A histidine on a helix of the target lies among polar and greasy side chains, with loops alongside. The target is a bacterial EndoU nuclease domain-containing protein from Bacteroidota, possibly just one domain of it, and the binder is a 91-residue minibinder.

Target: MFPATWSNSKIMHAVSNVAINNQWVQQTGRAGAALTRSGHPVRFVVEGIYEGTKIRVIMTHTEIITAFTIR

Starting binder: QSLREIMNRVGNELDIIFERFEAGGLSSKERRALARQAKAAFKIALKALRKNGETIRYKIILRMHIPYEEMFLGKNDPAVLALKRELAALQ

Folding the sequences together gives this model.
């Protein structure tokens, strides 16, 4: 759960900050491919800490799919 | 100056911009000024990503600019709509 004190704007900013400041790890598909062999968009994961909250962001080459806190 | 250092600088600049917005009390003119500052910061990141051949990160970072413009100006502002059209054309 994101901190209860964080507005939706704060969550957006935190997610953006994590994605900007941290290394992206390709989770599916071949390097450089747009789709997996099963036809799904290749996914990337980025993780980072923003103001004490550890955040994981999952995205494709065109959009952010989801973001959530870990631990 | 490495790509990592440039990206961290942009992240820090966006933090300052966000903190000013979150503090409140901004006029429409002041929100537009923050939008311009955020755009400048994103342009720096995008230039660095392009220079370093980071085409996938480039596209995603470009898309992350939209929520900031929406936050500052509103979802129906002509500048926000123009940005969305521009990005749709890059698909």
């Amino acid at each position: 759960m994101f901190p209860a004190t964080w507005s939706n704007s704060k969550i957006m900013h935190a997610v953006s900050n994590v994605a900007i400041n941290n290394q992206w790890v390709q989770q599916t598909g071949r390097a450089g491919a747009a789709l997996t062999r099963s036809g799904h968009p290749v996914r990337f994961v980025v993780e980072g800490i923003y103001e004490g909250t550890k955040i994981r962001v999952i995205m494709t080459h065109t959009e952010i799919i989801t973001a959530f806190t870990i631990r | 100056q490495s790509l990592r250092e440039i990206m961290n600088r942009v992240g820090n600049e966006l933090d300052i911009i966000f903190e000013r917005f979150e503090a409140g009390g901004l006029s429409s003119k002041e929100r537009r000024a923050l939008a311009r500052q955020a755009k400048a910061a994103f342009k720096i990141a995008l230039k660095a990503l392009r220079k370093n051949g980071e085409t996938i990160r480039y596209k995603i970072i470009l898309r992350m600019h939209i929520p900031y413009e929406e936050m500052f100006l509103g979802k129906n502002d002509p500048a926000v709509l123009a940005l969305k059209r521009e990005l749709a054309a890059l698909q």

Nothing here has been measured: the structures and the effects on binding all come from a model. Each round edits the running best, at first the starting binder.

What is the impact of R4Q/D15K/E22P on binding? Predicted strength drops sharply, and the model cannot place the binder reliably. All three edits lie in helix 1, where Arg4 has no lasting contact and Glu22 only grazes target Lys10. Binder Asp15, however, hydrogen-bonds to target His13, Asn17 and Tyr50. Lysine cannot accept those bonds, and proline may also distort the helix.

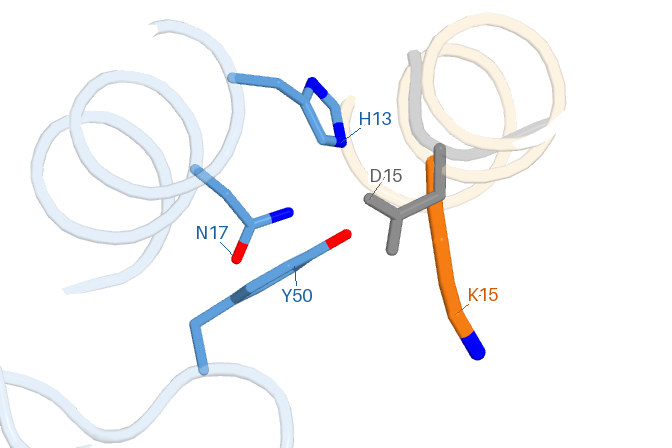
D15K laid onto the earlier pose beside target His13, Asn17 and Tyr50, with the old side chain gray, the new one orange and target residues blue. Each close-up shows one of several predicted models, with close polar atoms joined by dashes; the text counts only contacts that most of the models share.

Does F18E/F42V sacrifice binding strength? Yes, heavily, in the prediction, and no trustworthy complex emerges. Phe18 in binder helix 1 rests against target Ser9, Lys10 and His13, while Phe42 in helix 2 brushes target Ile20. Glutamate puts a charge where a flat ring lay, a plausible cause, though the smaller valine may contribute.

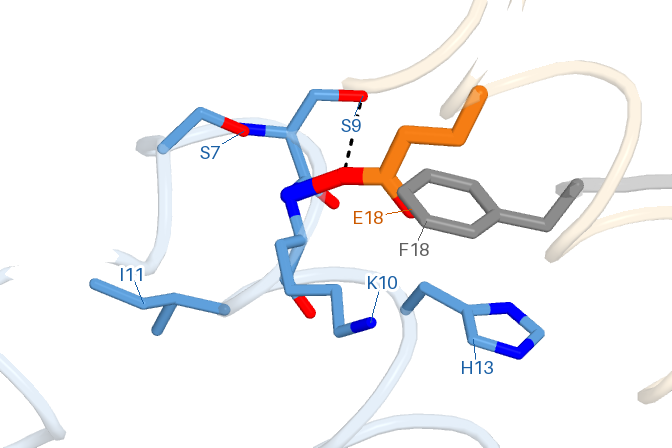
F18E with target Ser9, Lys10 and His13.

Can F18Q/I60F/P67F out-bind the running best? No, it is predicted to fall far short, with its placement uncertain. Besides removing the ring at 18, it enlarges two residues of binder helix 3: Ile60, against target Trp24 and His61, and Pro67, against target Met12. Lost packing or crowding could be responsible.

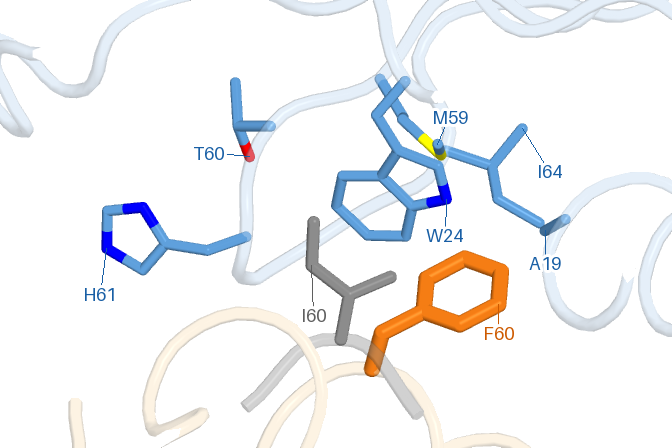
I60F with target Trp24, Met59 and His61.

Is F18L/I61H a poorer binder than the running best? Yes, it is computed to be much poorer, without a dependable pose. Leucine keeps binder position 18 greasy but lacks a flat face for target His13. In helix 3, histidine brings polarity to where Ile61 meets target Ile20. Either could spoil the fit.

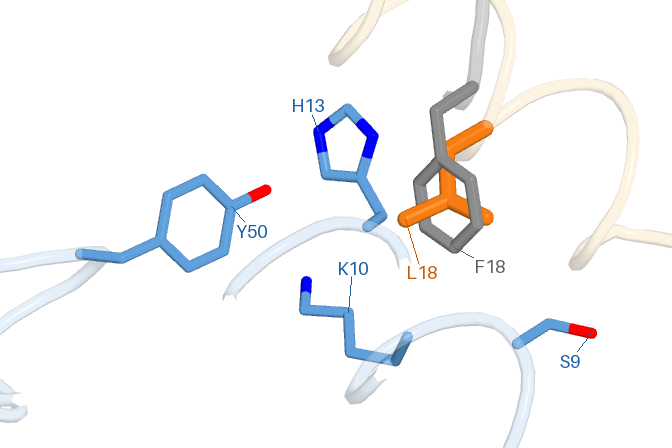
F18L with target Ser9, Lys10 and His13.

Would E22W/I60S bind more weakly than the running best, or more strongly? Far more weakly, the model suggests, and it settles on no clear arrangement. Tryptophan adds bulk at the binder's fringe, near target Lys10. Serine removes most of the side chain that meets target Trp24 and His61, probably leaving a gap.

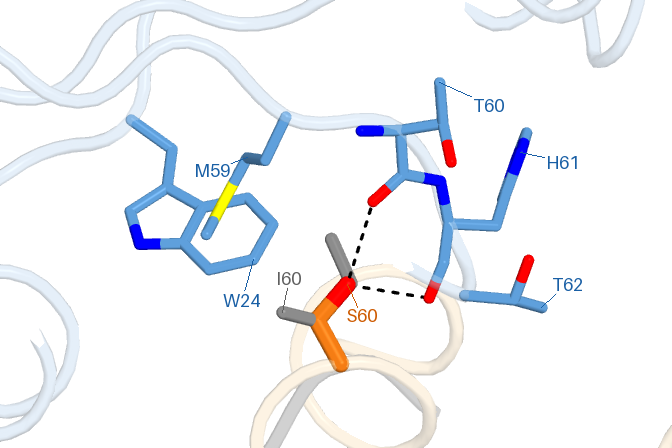
I60S with target Trp24, Met59 and His61.

How does D15G/E22A affect binding? Predicted strength decreases greatly. Glycine gives up the hydrogen bonds of binder Asp15 and only skims target His13, while Ala22 makes no lasting contact. The binder also shifts, so that its Met7 leaves target Ile20 and its Arg63 loses a hydrogen bond to the backbone of target Thr62. Asp15 may therefore help position the whole interface.

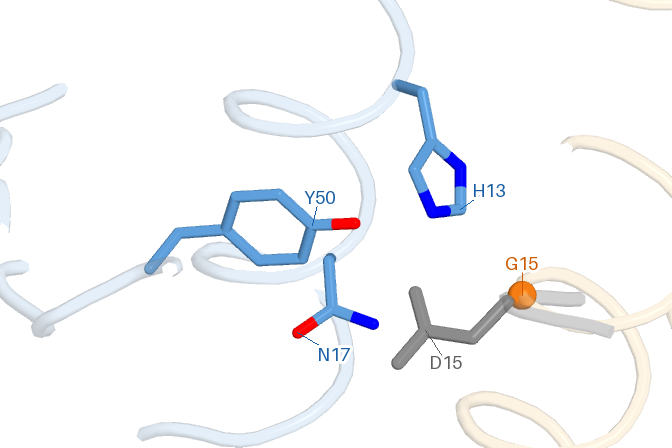
D15G with target His13, Asn17 and Tyr50.

Does G11R/L14A cost binding strength? Yes, the expected loss is large, and the binding mode becomes unclear. In binder helix 1, Gly11 lightly touches target Asn17, Ile20 and Asn21, and Leu14 lightly touches His13 and Ile20. Such faint contacts explain little, but arginine may not fit where glycine does, and alanine may loosen the binder's core.

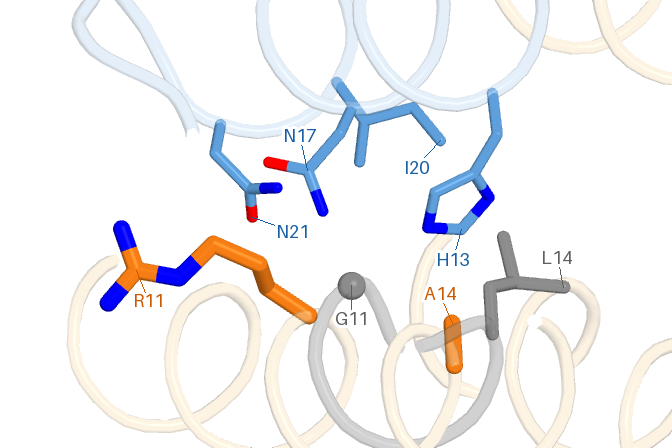
G11R/L14A with target His13, Asn17, Ile20 and Asn21.

Can M64L/P67N out-bind the running best? Yes, it is predicted to, and both edits carry forward. In binder helix 3, Leu64 keeps methionine's contacts with target Ser16 and Ile20 but not Ala19, and Asn67 meets target Met12 as proline did. Binder Ile56 also reaches target Ala34. The contacts hardly account for the gain; perhaps leucine is less floppy, or the helix is more regular without proline.

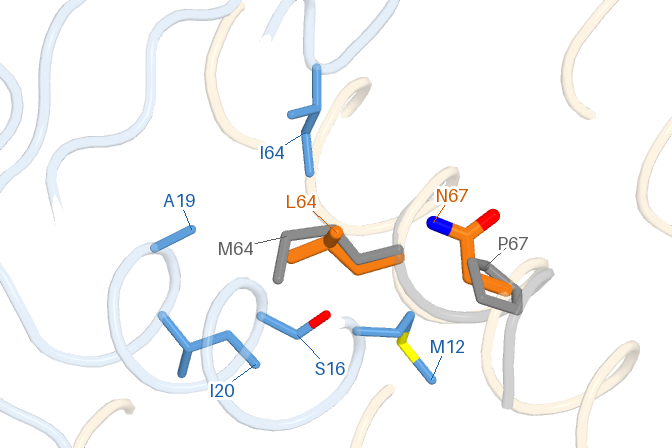
M64L/P67N with target Met12, Ser16, Ala19 and Ile20.

Is N8D/E22D/K59I a poorer binder than the running best? No, it is modelled as a better one, and becomes the running best. Binder Asp8 grazes target Asn21 just as asparagine did. Asp22 gives up the salt bridge that Glu22 makes with target Lys10 in the preceding design. In helix 3, Ile59 lies against target Thr62, whereas lysine lay against His61.

Nearby, binder Ile56 gains target Trp24 and binder Ile60 gains target Ile64. Closer greasy packing may outweigh both the lost bridge and a new approach of like charges, binder Glu19 and target Glu51, but no single edit can be credited.

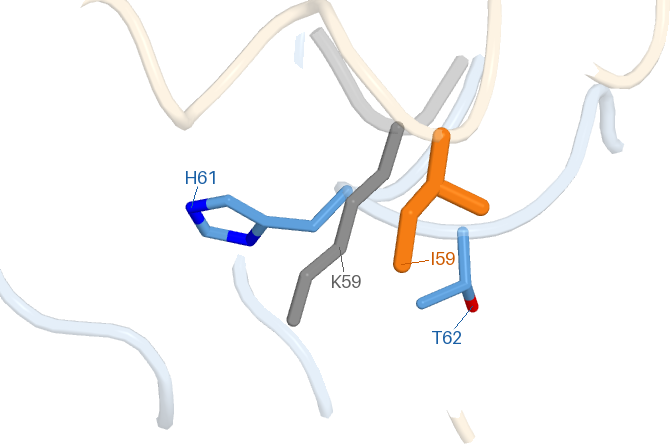
K59I with target His61 and Thr62.

Would R57I/R63K bind more weakly or more strongly? Much more weakly, by prediction. In binder helix 3, Ile57 keeps target Trp24 and adds Phe44. Lys63 hydrogen-bonds to the backbone of target His61 as well as Thr62, but drops arginine's contact with Glu63. Despite gains elsewhere too, binder Ile56 and Ile60 lose Trp24, and Ile59 moves from Thr62 to His61. The new contacts seem a poor exchange for the old packing.

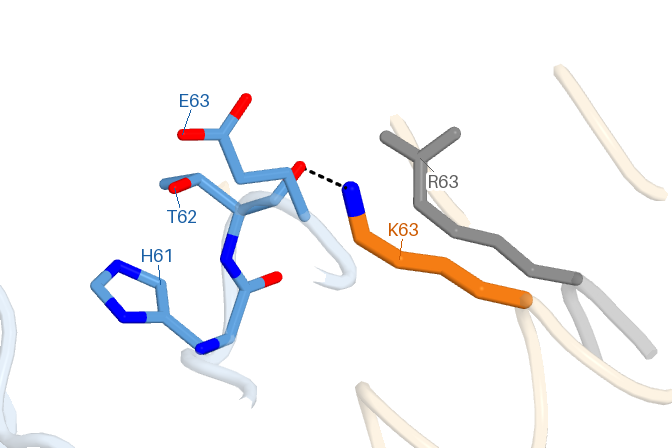
R63K with target His61, Thr62 and Glu63.

What does D8N/D15F/I56R do to binding? Computed strength falls steeply, and the pose is unreliable. Binder position 8 merely returns to asparagine. Phenylalanine cannot make Asp15's hydrogen bonds to target His13 and Tyr50, and arginine puts a charge where Ile56, in a binder loop, nestles against target Trp24 and Phe44. Both changes look costly.

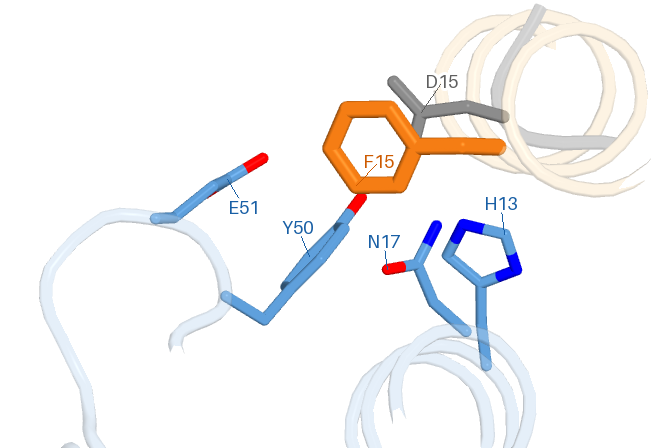
D15F laid onto the earlier pose beside target His13, Asn17 and Tyr50.

Does F42K/Y68E sacrifice binding strength? Yes, a great deal according to the model, which finds no convincing complex. Binder Phe42 now sits against target Ile20. Tyr68, in binder helix 3, covers target Met12, His13 and Ser16 and hydrogen-bonds to His13. Charged side chains probably suit neither of these partly greasy surfaces.

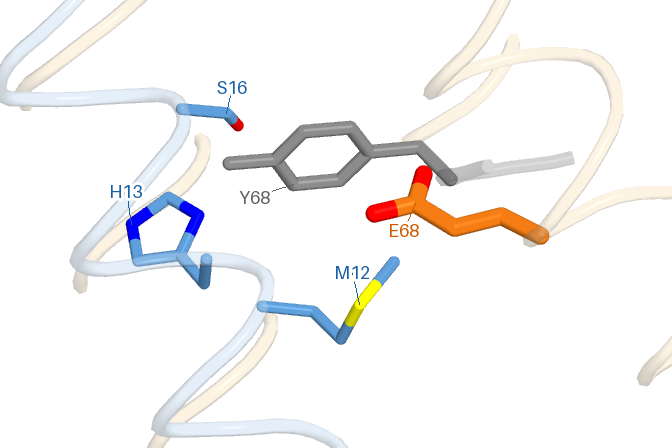
Y68E with target Met12, His13 and Ser16.

Can R57M/I59N out-bind the running best? No, it is expected to fall short. Binder Met57 still meets target Trp24, but Asn59 leaves target Thr62 and only brushes His61. Binder Met7, Ile56 and Ile60 lose target Ile20, Trp24 and Ile64, respectively. This fits the idea that isoleucine at 59 helps seat its neighbours, though the edit at 57 may matter too.

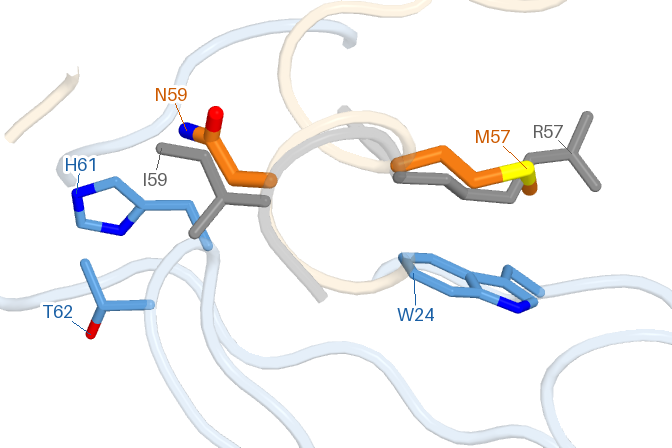
R57M/I59N with target Trp24, His61 and Thr62.

Is F18A/M71A a poorer binder than the running best? Yes, far poorer in the prediction, with no well-defined pose. Binder Phe18 and Met71, the latter in helix 3, together cover target Ser9, Lys10, Met12 and His13. Alanines are probably too short to reach this stretch of helix.

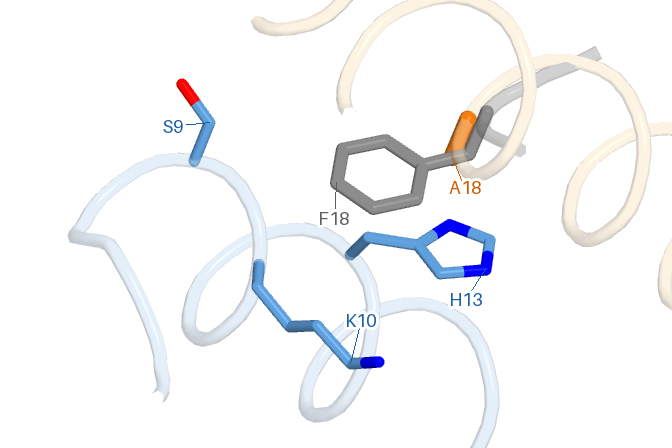
F18A laid onto the earlier pose beside target Ser9, Lys10 and His13.

Would F18L/Y68M bind more weakly or more strongly? Far more weakly, most likely, and the model cannot dock it with confidence. Both new binder side chains are greasy, but the rings flanking target His13 are gone, along with tyrosine's hydrogen bond. Hydrophobicity alone appears insufficient here.

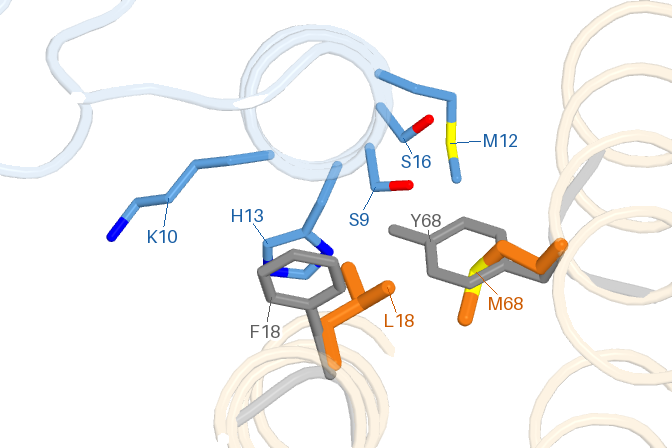
F18L/Y68M laid onto the earlier pose beside target Ser9, Lys10, Met12, His13 and Ser16.

What is the impact of I56F/R57K/I59K? Predicted binding strength decreases a lot. Binder Phe56 keeps target Phe44 and reaches Gly32, Ala33, Ala34 and His61, but leaves Trp24. Lys57 stays on Trp24, and Lys59 meets target His61 and Thr62. Binder Ile60 gains a backbone hydrogen bond with His61 yet loses target Ile64, and binder Arg63 loses target Glu63. Again, added contacts apparently fail to replace the earlier fit.

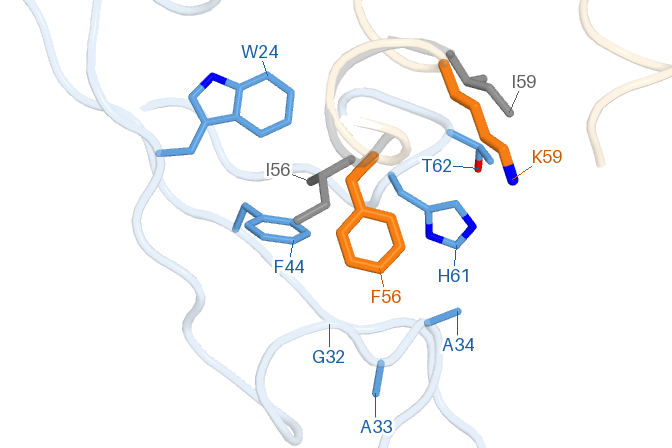
I56F/I59K with target Trp24, Ala34, Phe44, His61 and Thr62.

Does D8T/R63N give up binding strength? Yes, the modelled loss is large. Binder Thr8 grazes target Asn21 as before. Asn63, apparently too short, loses arginine's hydrogen bond to the target Thr62 backbone and only skims His61 and Thr62. Binder Gly11 and Arg57 form new hydrogen bonds, but Ile59 and Ile60 slip off Thr62, and Ile56 off target Trp24.

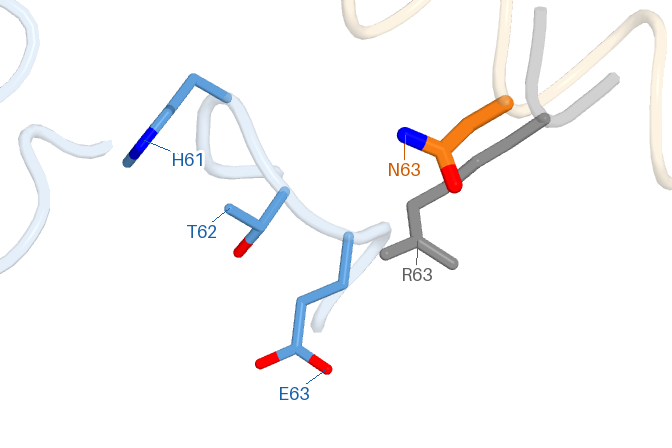
R63N with target His61, Thr62 and Glu63.

The overall best carries N8D/E22D/K59I/M64L/P67N. It is predicted to bind far better than the start, with a confidently modelled interface.

Final binder: QSLREIMDRVGNELDIIFERFDAGGLSSKERRALARQAKAAFKIALKALRKNGETIRYIIILRLHINYEEMFLGKNDPAVLALKRELAALQ

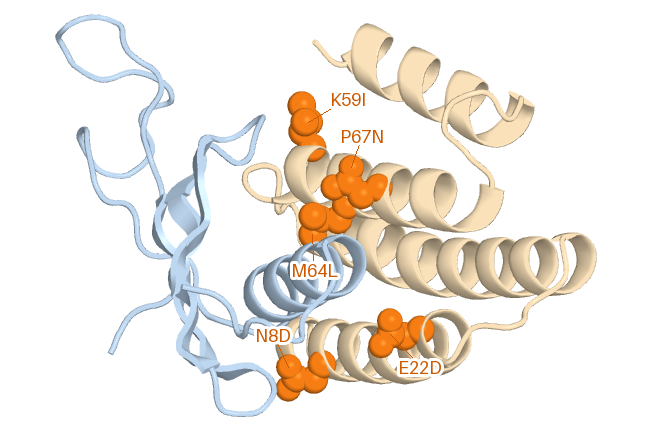
The whole final complex, with the target pale blue, the binder pale orange and side chains that differ from the start as orange spheres.

Because the edits always come in groups, the preferences at single positions are inferences. Around target His13, the predictions favor a binder with hydrogen-bonding Asp15, aromatic Phe18 and Tyr68, and Met71 reaching over target Ser9 and Met12. Against target Ile20, they favor greasy Met7, Phe42 and Leu64, with Asn67 nearby on target Met12 and glycine kept at 11.

At target Trp24, Phe44 and the segment from Met59 to Ile64, they favor binder isoleucines at 56, 59 and 60, Arg57 along the tryptophan, and Arg63 reaching the Thr62 backbone. They weigh against removing the rings or the aspartate around His13, putting charges into the greasy contacts, and trading the isoleucines' close fit for new contacts elsewhere.